An aspartate beside a proline, set in a surface loop, marks one end of a binding site on the aminoacrylate peracid reductase RutC. From there the site runs along a helix of mixed charged and nonpolar residues toward a second acidic loop.

The target sequence: MLRHFVPAAVRRPFARYSHAVEVTAGARLLLTSGQLGIAPDDAIPEGVEEQAELCFAAIAACLREAGMEPADVVRLNAYVTDRAHMAGYMAARDRFVVDPPPASTLMIVSGFTRPEFKVEIEALAARAD

The starting design, a 63-residue minibinder: NRRRKMQTVKVYLTYLKLDLRMMVRTAKKYEAGKITEEQFERKFGAHAKAAEETIEAIEEVLA

Backbone model:
């Protein structure tokens, strides 16, 4: 069973995330590789929001392979190459996230393996079967 | 609960729309002579398969 926490003693979240998610013993865990904004046909959209949607689509596909759903995601780590990309990332994330929301980290990084990539996202999911 | 099911369906609908957009884009590239018939079949097929899997996921949520 997953428990989501937003303790009153901590500043309320800035966005749709929980301060912590507890995973009980015996849960199946799924850890995805970092996903980049590239489509199955190798297209890379110009905008960060569309790239983030591709990242989340890939994560959703990984979840389906494991018999899991977006609600099973307990932690998202996301990396963008510019502060200007934060809003586009968050818009895509908000379409993916199911309440109660996962734990989340967003960092600004200098870049990825190719300069056209603006975002990378990885997920940790857990399901108590 | 019903609210969580609806949120999950909305998530999957977002990705179904993306798959459709990618299929259209692949067809336009083929019509413009920018990709071969083999590339079209592979790329269009990949997006179509992803769409089918997304529909199955929606059906499972609603079952």
């Amino acid at each position: 069973m997953l428990r989501h926490f937003v303790p009153a003693a901590v500043r309320r979240p800035f966005a749709r995330y929980s301060h912590a998610v507890e995973v009980t013993a015996g849960a199946r865990l799924l850890l995805t590789s970092g996903q980049l904004g590239i489509a199955p046909d190798d297209a890379i959209p110009e905008g960060v929001e569309e790239q983030a949607e591709l990242c989340f689509a890939a994560i959703a596909a990984c979840l389906r392979e494991a018999g899991m759903e977006p609600a099973d995601v307990v932690r998202l780590n996301a990396y963008v190459t510019d502060r200007a990309h934060m809003a586009g990332y968050m818009a895509a994330r908000d379409r993916f996230v199911v309440d109660p929301p996962p734990a989340s980290t967003l960092m600004i990084v200098s870049g990825f393996t190719r300069p056209e990539f603006k975002v990378e996202i990885e997920a940790l999911a857990a399901r108590a079967d | 609960n019903r609210r969580r099911k609806m949120q999950t369906v909305k998530v999957y609908l977002t990705y179904l729309k993306l798959d459709l957009r990618m299929m259209v884009r692949t067809a336009k590239k083929y019509e413009a002579g920018k990709i071969t018939e083999e590339q079209f079949e592979r790329k269009f097929g990949a997006h179509a398969k992803a769409a089918e899997e997304t529909i199955e996921a929606i059906e499972e949520v609603l079952a």

The binder's first helix lays Val11, Tyr15 and Leu18 against nonpolar target side chains, while its second meets the target's Pro40 and Asp41. However plausible, all structures and binding effects here are computed, not measured. Each mutant is compared with the parent, the best binder so far, and only an improvement is carried forward.

## Position 25

The p.Arg25Trp mutant, set against the parent, is predicted to be a weaker binder. Arg25, on the first helix, forms a salt bridge with target Asp41, which a neutral indole cannot replace. Lost charge pairing is a likely cause, though the mutant cannot be placed reliably on RutC.

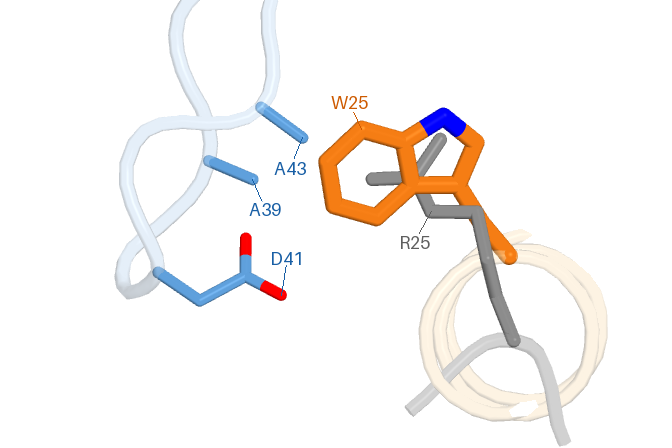
The p.Arg25Trp site, with the old side chain gray, the new one orange, and target Ala39, Asp41 and Ala43 blue. The close-ups each come from a single predicted structure, whose polar contacts are dashed; the text goes by what most predictions agree on, which may be fewer bonds.

## Positions 12 and 46

Applied to the parent, p.Tyr12Phe + p.Ala46Asn yields a looser predicted binder. In the parent, Tyr12 rests on target Pro70, and Ala46, on the second helix, grazes target Pro40. The mutant's contacts are uncertain, and neither mutation can be blamed alone.

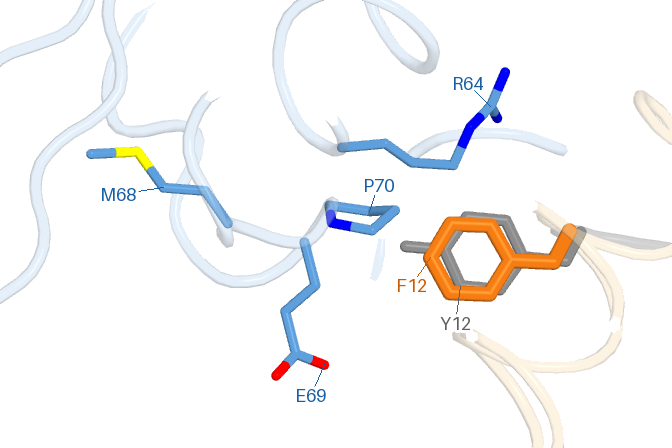
The p.Tyr12Phe site with target Arg64, Met68, Glu69 and Pro70.

## Position 11

With p.Val11Asn, the binder's modelled hold loosens. Val11 nestles against target Pro70 and Phe96. No dependable arrangement emerges for the mutant, but an amide here would probably shed water without finding compensating hydrogen bonds.

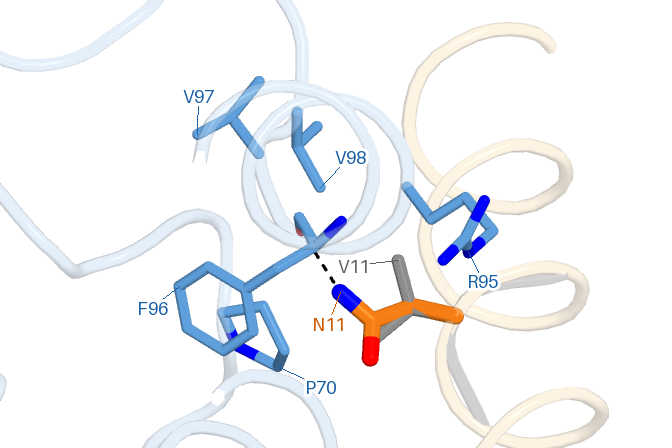
The p.Val11Asn site with target Pro70, Phe96 and Val98.

## Positions 43 and 47

The p.Lys43Arg + p.His47Tyr mutant is computed to bind more weakly than the parent. On the second helix, Lys43 hydrogen-bonds to the backbone of target Asp41, and His47 lies against target Pro40 and Asp41. Two larger side chains may crowd this loop, although their placement is unresolved.

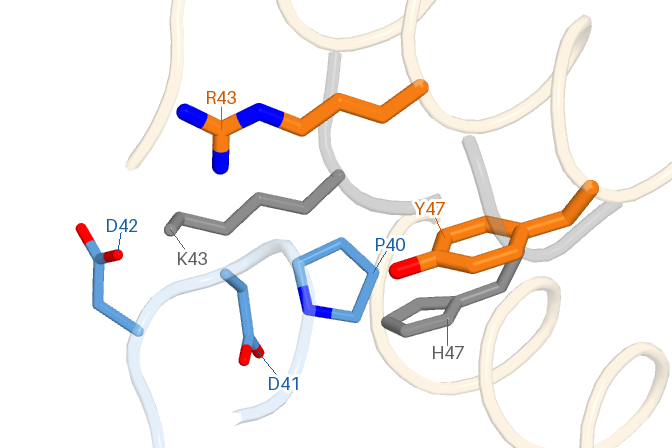
The p.Lys43Arg + p.His47Tyr sites with target Pro40, Asp41 and Asp42.

## Position 11 again

Introducing p.Val11Phe yields a binder expected to be looser, with no trustworthy bound geometry. Since both a polar amide and a large ring fare worse than valine, the patch at target Pro70 and Phe96 seems to suit a compact nonpolar group.

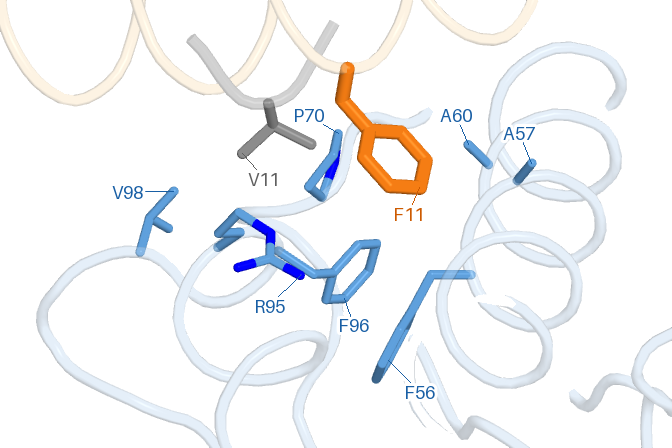
The p.Val11Phe site with target Phe56, Pro70 and Phe96.

## Positions 22 and 47

With p.Met22Phe + p.His47Asn, the predicted hold tightens. Met22, on the first helix, only brushes target Ala39, whereas Phe22 settles against target Ala39, Ala43, Pro45, Glu50 and Leu54. Asn47 gives up histidine's contact with target Pro40 but hydrogen-bonds to target Asp41, as binder Thr26 now does too.

Farther away, binder Gln7 loses some contact with target Asp99, and Tyr12 leaves target Pro70. Both fuller packing and new hydrogen bonds could explain the gain, and their shares cannot be separated. This mutant becomes the parent.

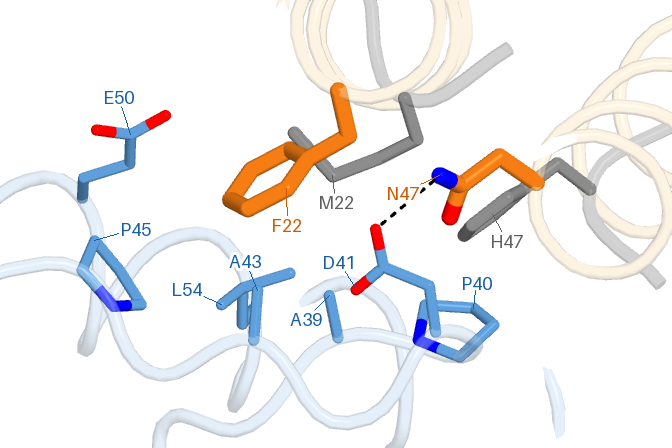
The p.Met22Phe + p.His47Asn sites with target Ala39, Asp41, Pro45 and Leu54.

## Position 60

Set against the new parent, p.Glu60Lys is a weaker binder in the prediction. Glu60, late in the second helix, pairs with target Arg64. Charge reversal presumably turns attraction into repulsion, though the mutant complex is poorly defined.

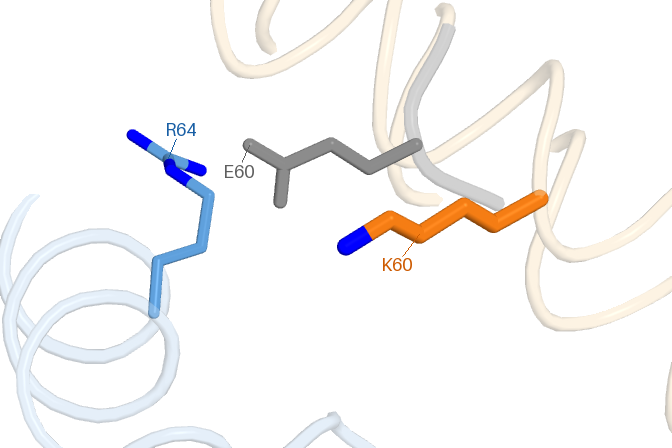
The p.Glu60Lys site with target Arg64.

## Position 46

Applied to the parent, p.Ala46Ser yields looser computed binding. Alanine and serine both sit against target Pro40, so the contacts do not explain the difference. A hydroxyl may be less welcome than a methyl beside the proline ring.

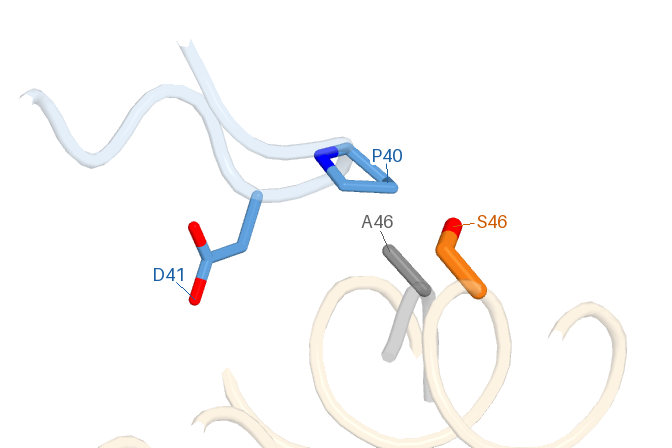
The p.Ala46Ser site with target Pro40 and Asp41.

## Position 19

With p.Asp19Phe, the modelled hold tightens greatly. Asp19, on the first helix, has no stable partner, but Phe19 reaches target Pro40 and Ala57, spanning loop and helix. Covering these nonpolar surfaces with a ring, and removing a charge beside them, apparently outweighs two lost contacts: binder Tyr15 with target Phe96, and binder Phe22 with target Glu50. The mutation is carried forward.

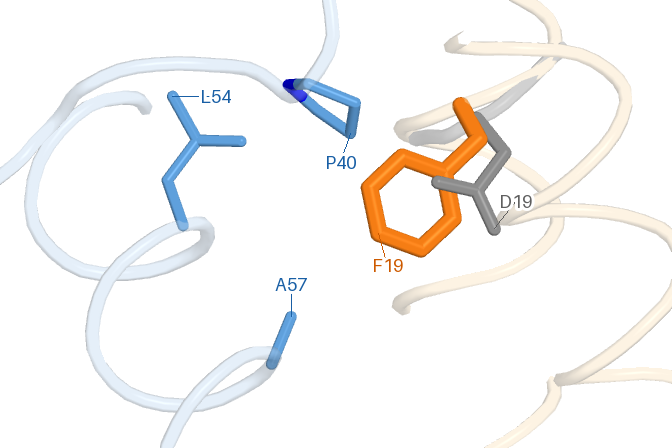
The p.Asp19Phe site with target Pro40, Leu54 and Ala57.

## Position 12

The p.Tyr12Arg mutant is predicted to be a far weaker binder than its parent. Tyr12 by now only skims target Ala60 and Arg64. Arg12 hydrogen-bonds to the backbone of target Ala60, and binder Tyr15 gains contact with target Glu53. These additions do not account for the decline, which may reflect a positive charge placed near target Arg64.

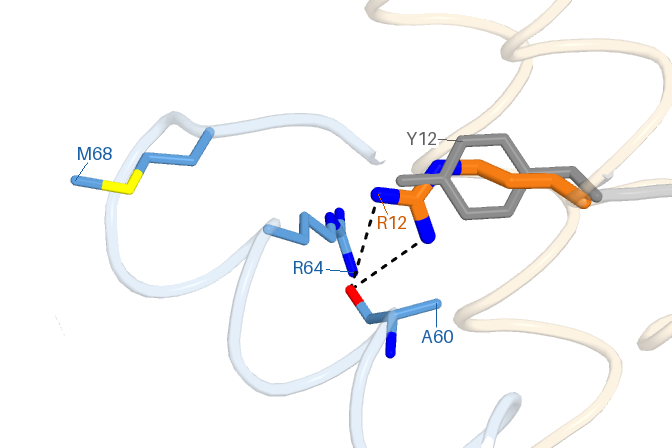
The p.Tyr12Arg site with target Ala60, Arg64 and Met68.

## Positions 4 and 21

Together, p.Arg4Gly + p.Arg21Leu yield a looser predicted binder. Both lie on the first helix. Gly4 forfeits arginine's packing against target Ala71 and Val98, and Leu21 reduces a salt bridge with target Glu50 to a glancing touch. Either loss could matter, as could glycine's tendency to destabilize helices.

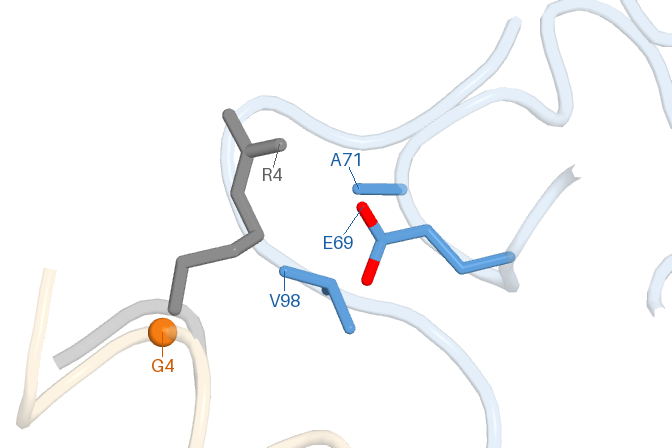
The p.Arg4Gly site with target Glu69, Ala71 and Val98.

## Positions 12 and 60

With p.Tyr12Arg + p.Glu60Lys, the computed hold loosens sharply. Arg12 scarcely reaches target Arg64 and Met68, and Lys60 abandons the salt bridge to that arginine. Binder Arg4 gains a bridge to target Asp72 but also approaches the like-charged target Arg127. Each mutation is unfavorable singly, consistent with a penalty for positive charge around target Arg64.

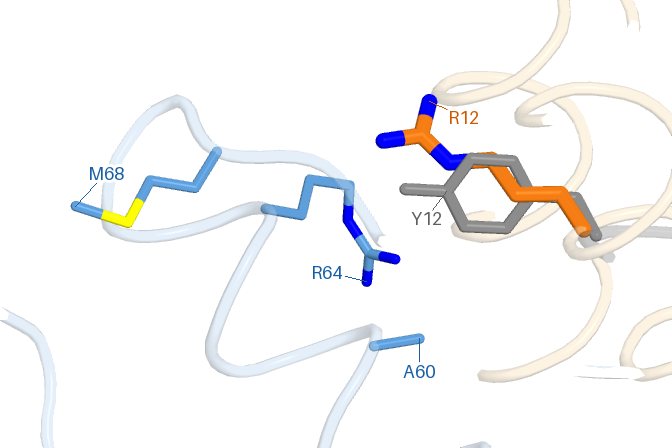
The p.Tyr12Arg site in the double mutant, with target Ala60, Arg64 and Met68.

## Positions 4 and 47

The p.Arg4Trp + p.Asn47Lys mutant is expected to bind far more weakly than the parent, and it has no credible placement on RutC. Arg4's packing against target Ala71 and Val98 and Asn47's hydrogen bond to target Asp41 are both at stake. Lysine could in principle pair with aspartate, but either replacement may be too bulky for its position.

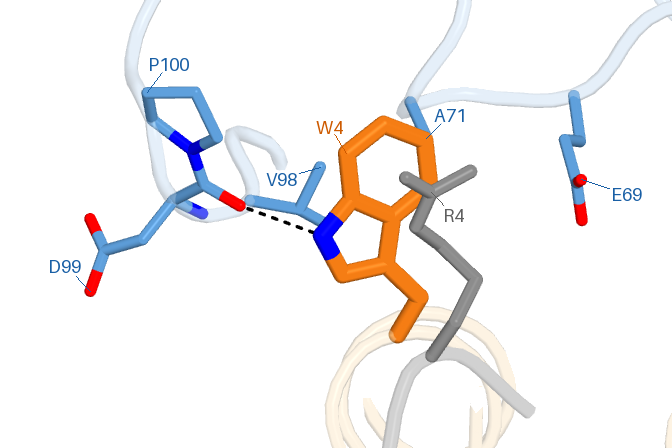
The p.Arg4Trp site with target Ala71, Val98 and Asp99.

## Positions 14 and 43

Applied to the parent, p.Thr14His + p.Lys43Tyr yields a looser modelled binder. On the first helix, His14 firms up threonine's faint contacts with target Glu53 and Arg95, hydrogen-bonding to the glutamate. Tyr43 still touches target Asp41 but lacks lysine's bond to its backbone, and binder Thr26 also loses its bond to that aspartate. Losses at the loop may outweigh gains elsewhere, though neither mutation is tested alone.

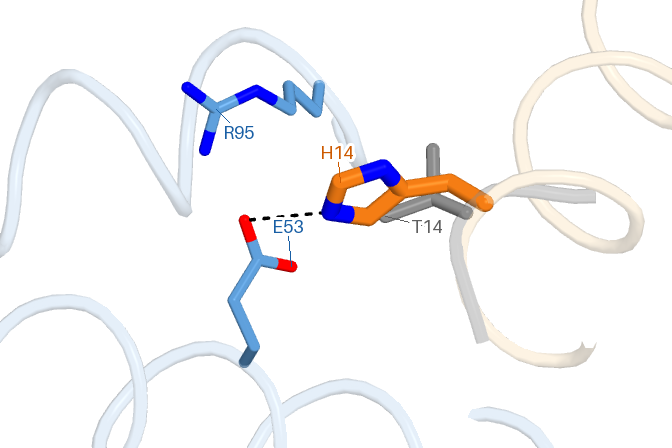
The p.Thr14His site with target Glu53 and Arg95.

## Position 47

With p.Asn47Ser, the predicted hold is essentially unchanged, and the parent stays. The shorter serine loses the hydrogen bond to target Asp41 and only grazes the loop, while binder Phe22 regains target Glu50. The bond therefore seems dispensable, perhaps because water competes well for it.

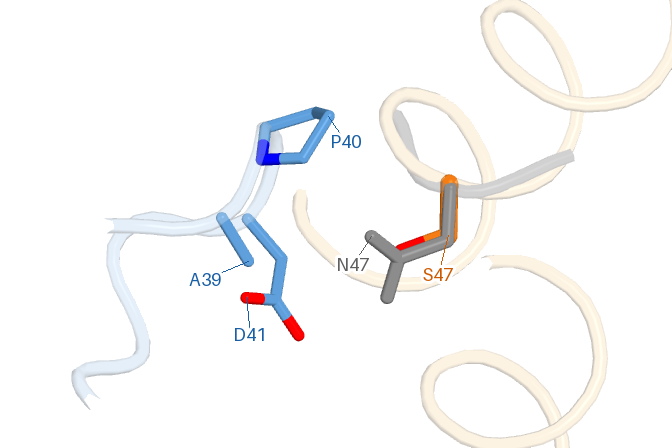
The p.Asn47Ser site with target Ala39, Pro40 and Asp41.

## Position 43

The p.Lys43Gln mutant is computed to be roughly equivalent to the parent and is not kept. Gln43 stays against target Asp41 without bonding to its backbone. Neither that bond nor the charge appears essential, so their loss alone is unlikely to explain the earlier Tyr43 double mutant.

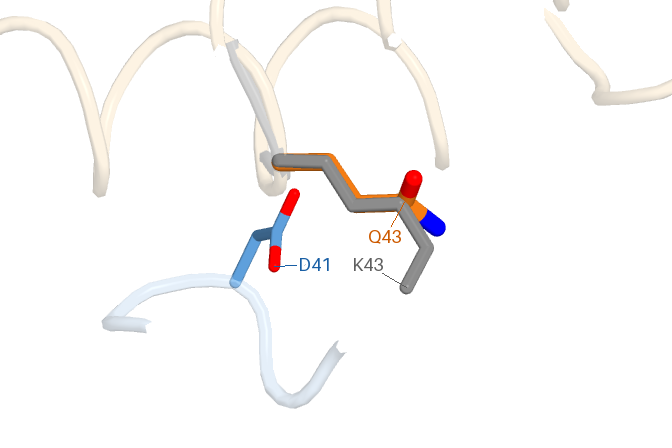
The p.Lys43Gln site with target Asp41.

## Positions 12 and 25

Introducing p.Tyr12Phe + p.Arg25Lys yields looser predicted binding. Phe12 keeps a light touch on target Ala60 but not on target Arg64. Arg25 pairs with target Glu50 in this parent, and Lys25 preserves that bridge, while binder Phe22 gains contact with the same glutamate. Such small changes leave the result unexplained.

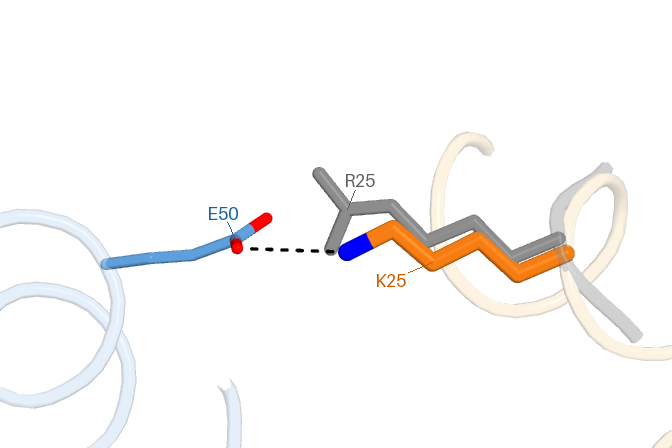
The p.Arg25Lys site with target Glu50.

## Position 54

With p.Thr54Asn, the modelled hold tightens, and the mutation is retained. Neither side chain at this second-helix position makes lasting contact with RutC. Elsewhere, binder Gln7 gains hydrogen bonds to the backbone and side chain of target Asp99, Tyr12 settles against target Arg64, and Thr8 loses a bond to target Glu69. The benefit is presumably indirect, perhaps a small shift in how the helices sit.

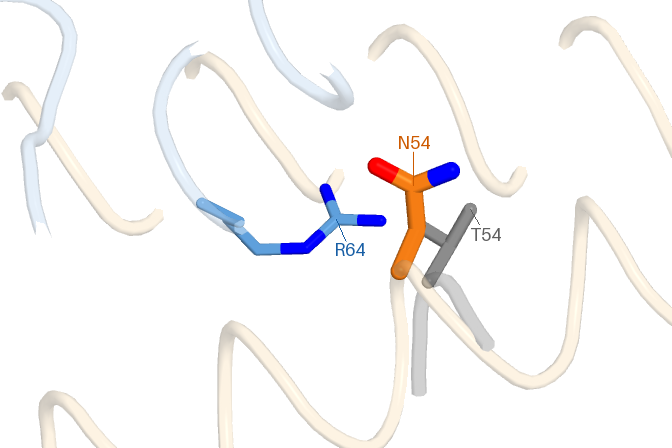
The p.Thr54Asn site with target Arg64.

## What the site favors

The best design carries p.Asp19Phe + p.Met22Phe + p.His47Asn + p.Thr54Asn. Its interface is modelled with confidence, and its predicted binding is far better than that of the starting design.

Its sequence: NRRRKMQTVKVYLTYLKLFLRFMVRTAKKYEAGKITEEQFERKFGANAKAAEENIEAIEEVLA

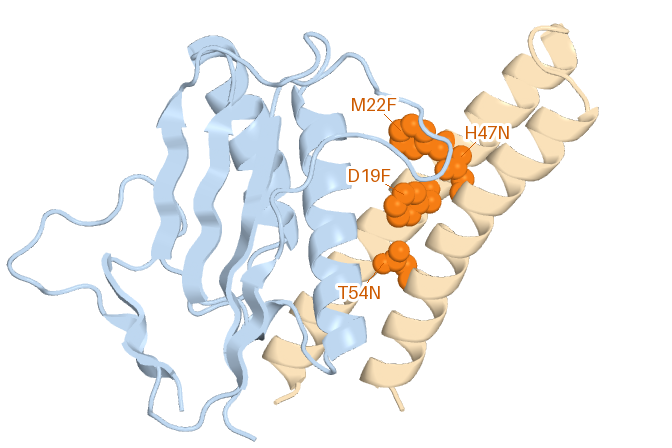
The final complex, with RutC pale blue, the binder pale orange and the mutated side chains as orange spheres.

The predictions favor a nonpolar stripe along the binder's first helix: compact Val11, then Tyr15 and Leu18, and aromatic rings at 19 and 22, between the target's Pro40 loop and its Leu54 helix. Phe19 has the clearest support, since Phe22 arrives with a second mutation. Around this core they favor complementary charges, with Arg21 and Arg25 facing target Glu50 and Glu60 facing target Arg64, while Arg4 and Gln7 engage target Val98 and Asp99.

Beside target Asp41, binder position 43 accepts lysine or glutamine and 47 accepts asparagine or serine, whereas 46 does best as alanine. Asparagine is preferred to threonine at 54, outside the contact surface. The predictions argue against polarity or bulk at 11 and positive charge at 12 or 60. Less certainly, because the evidence comes from paired mutations, they also disfavor replacing Arg4 or putting large side chains at 47.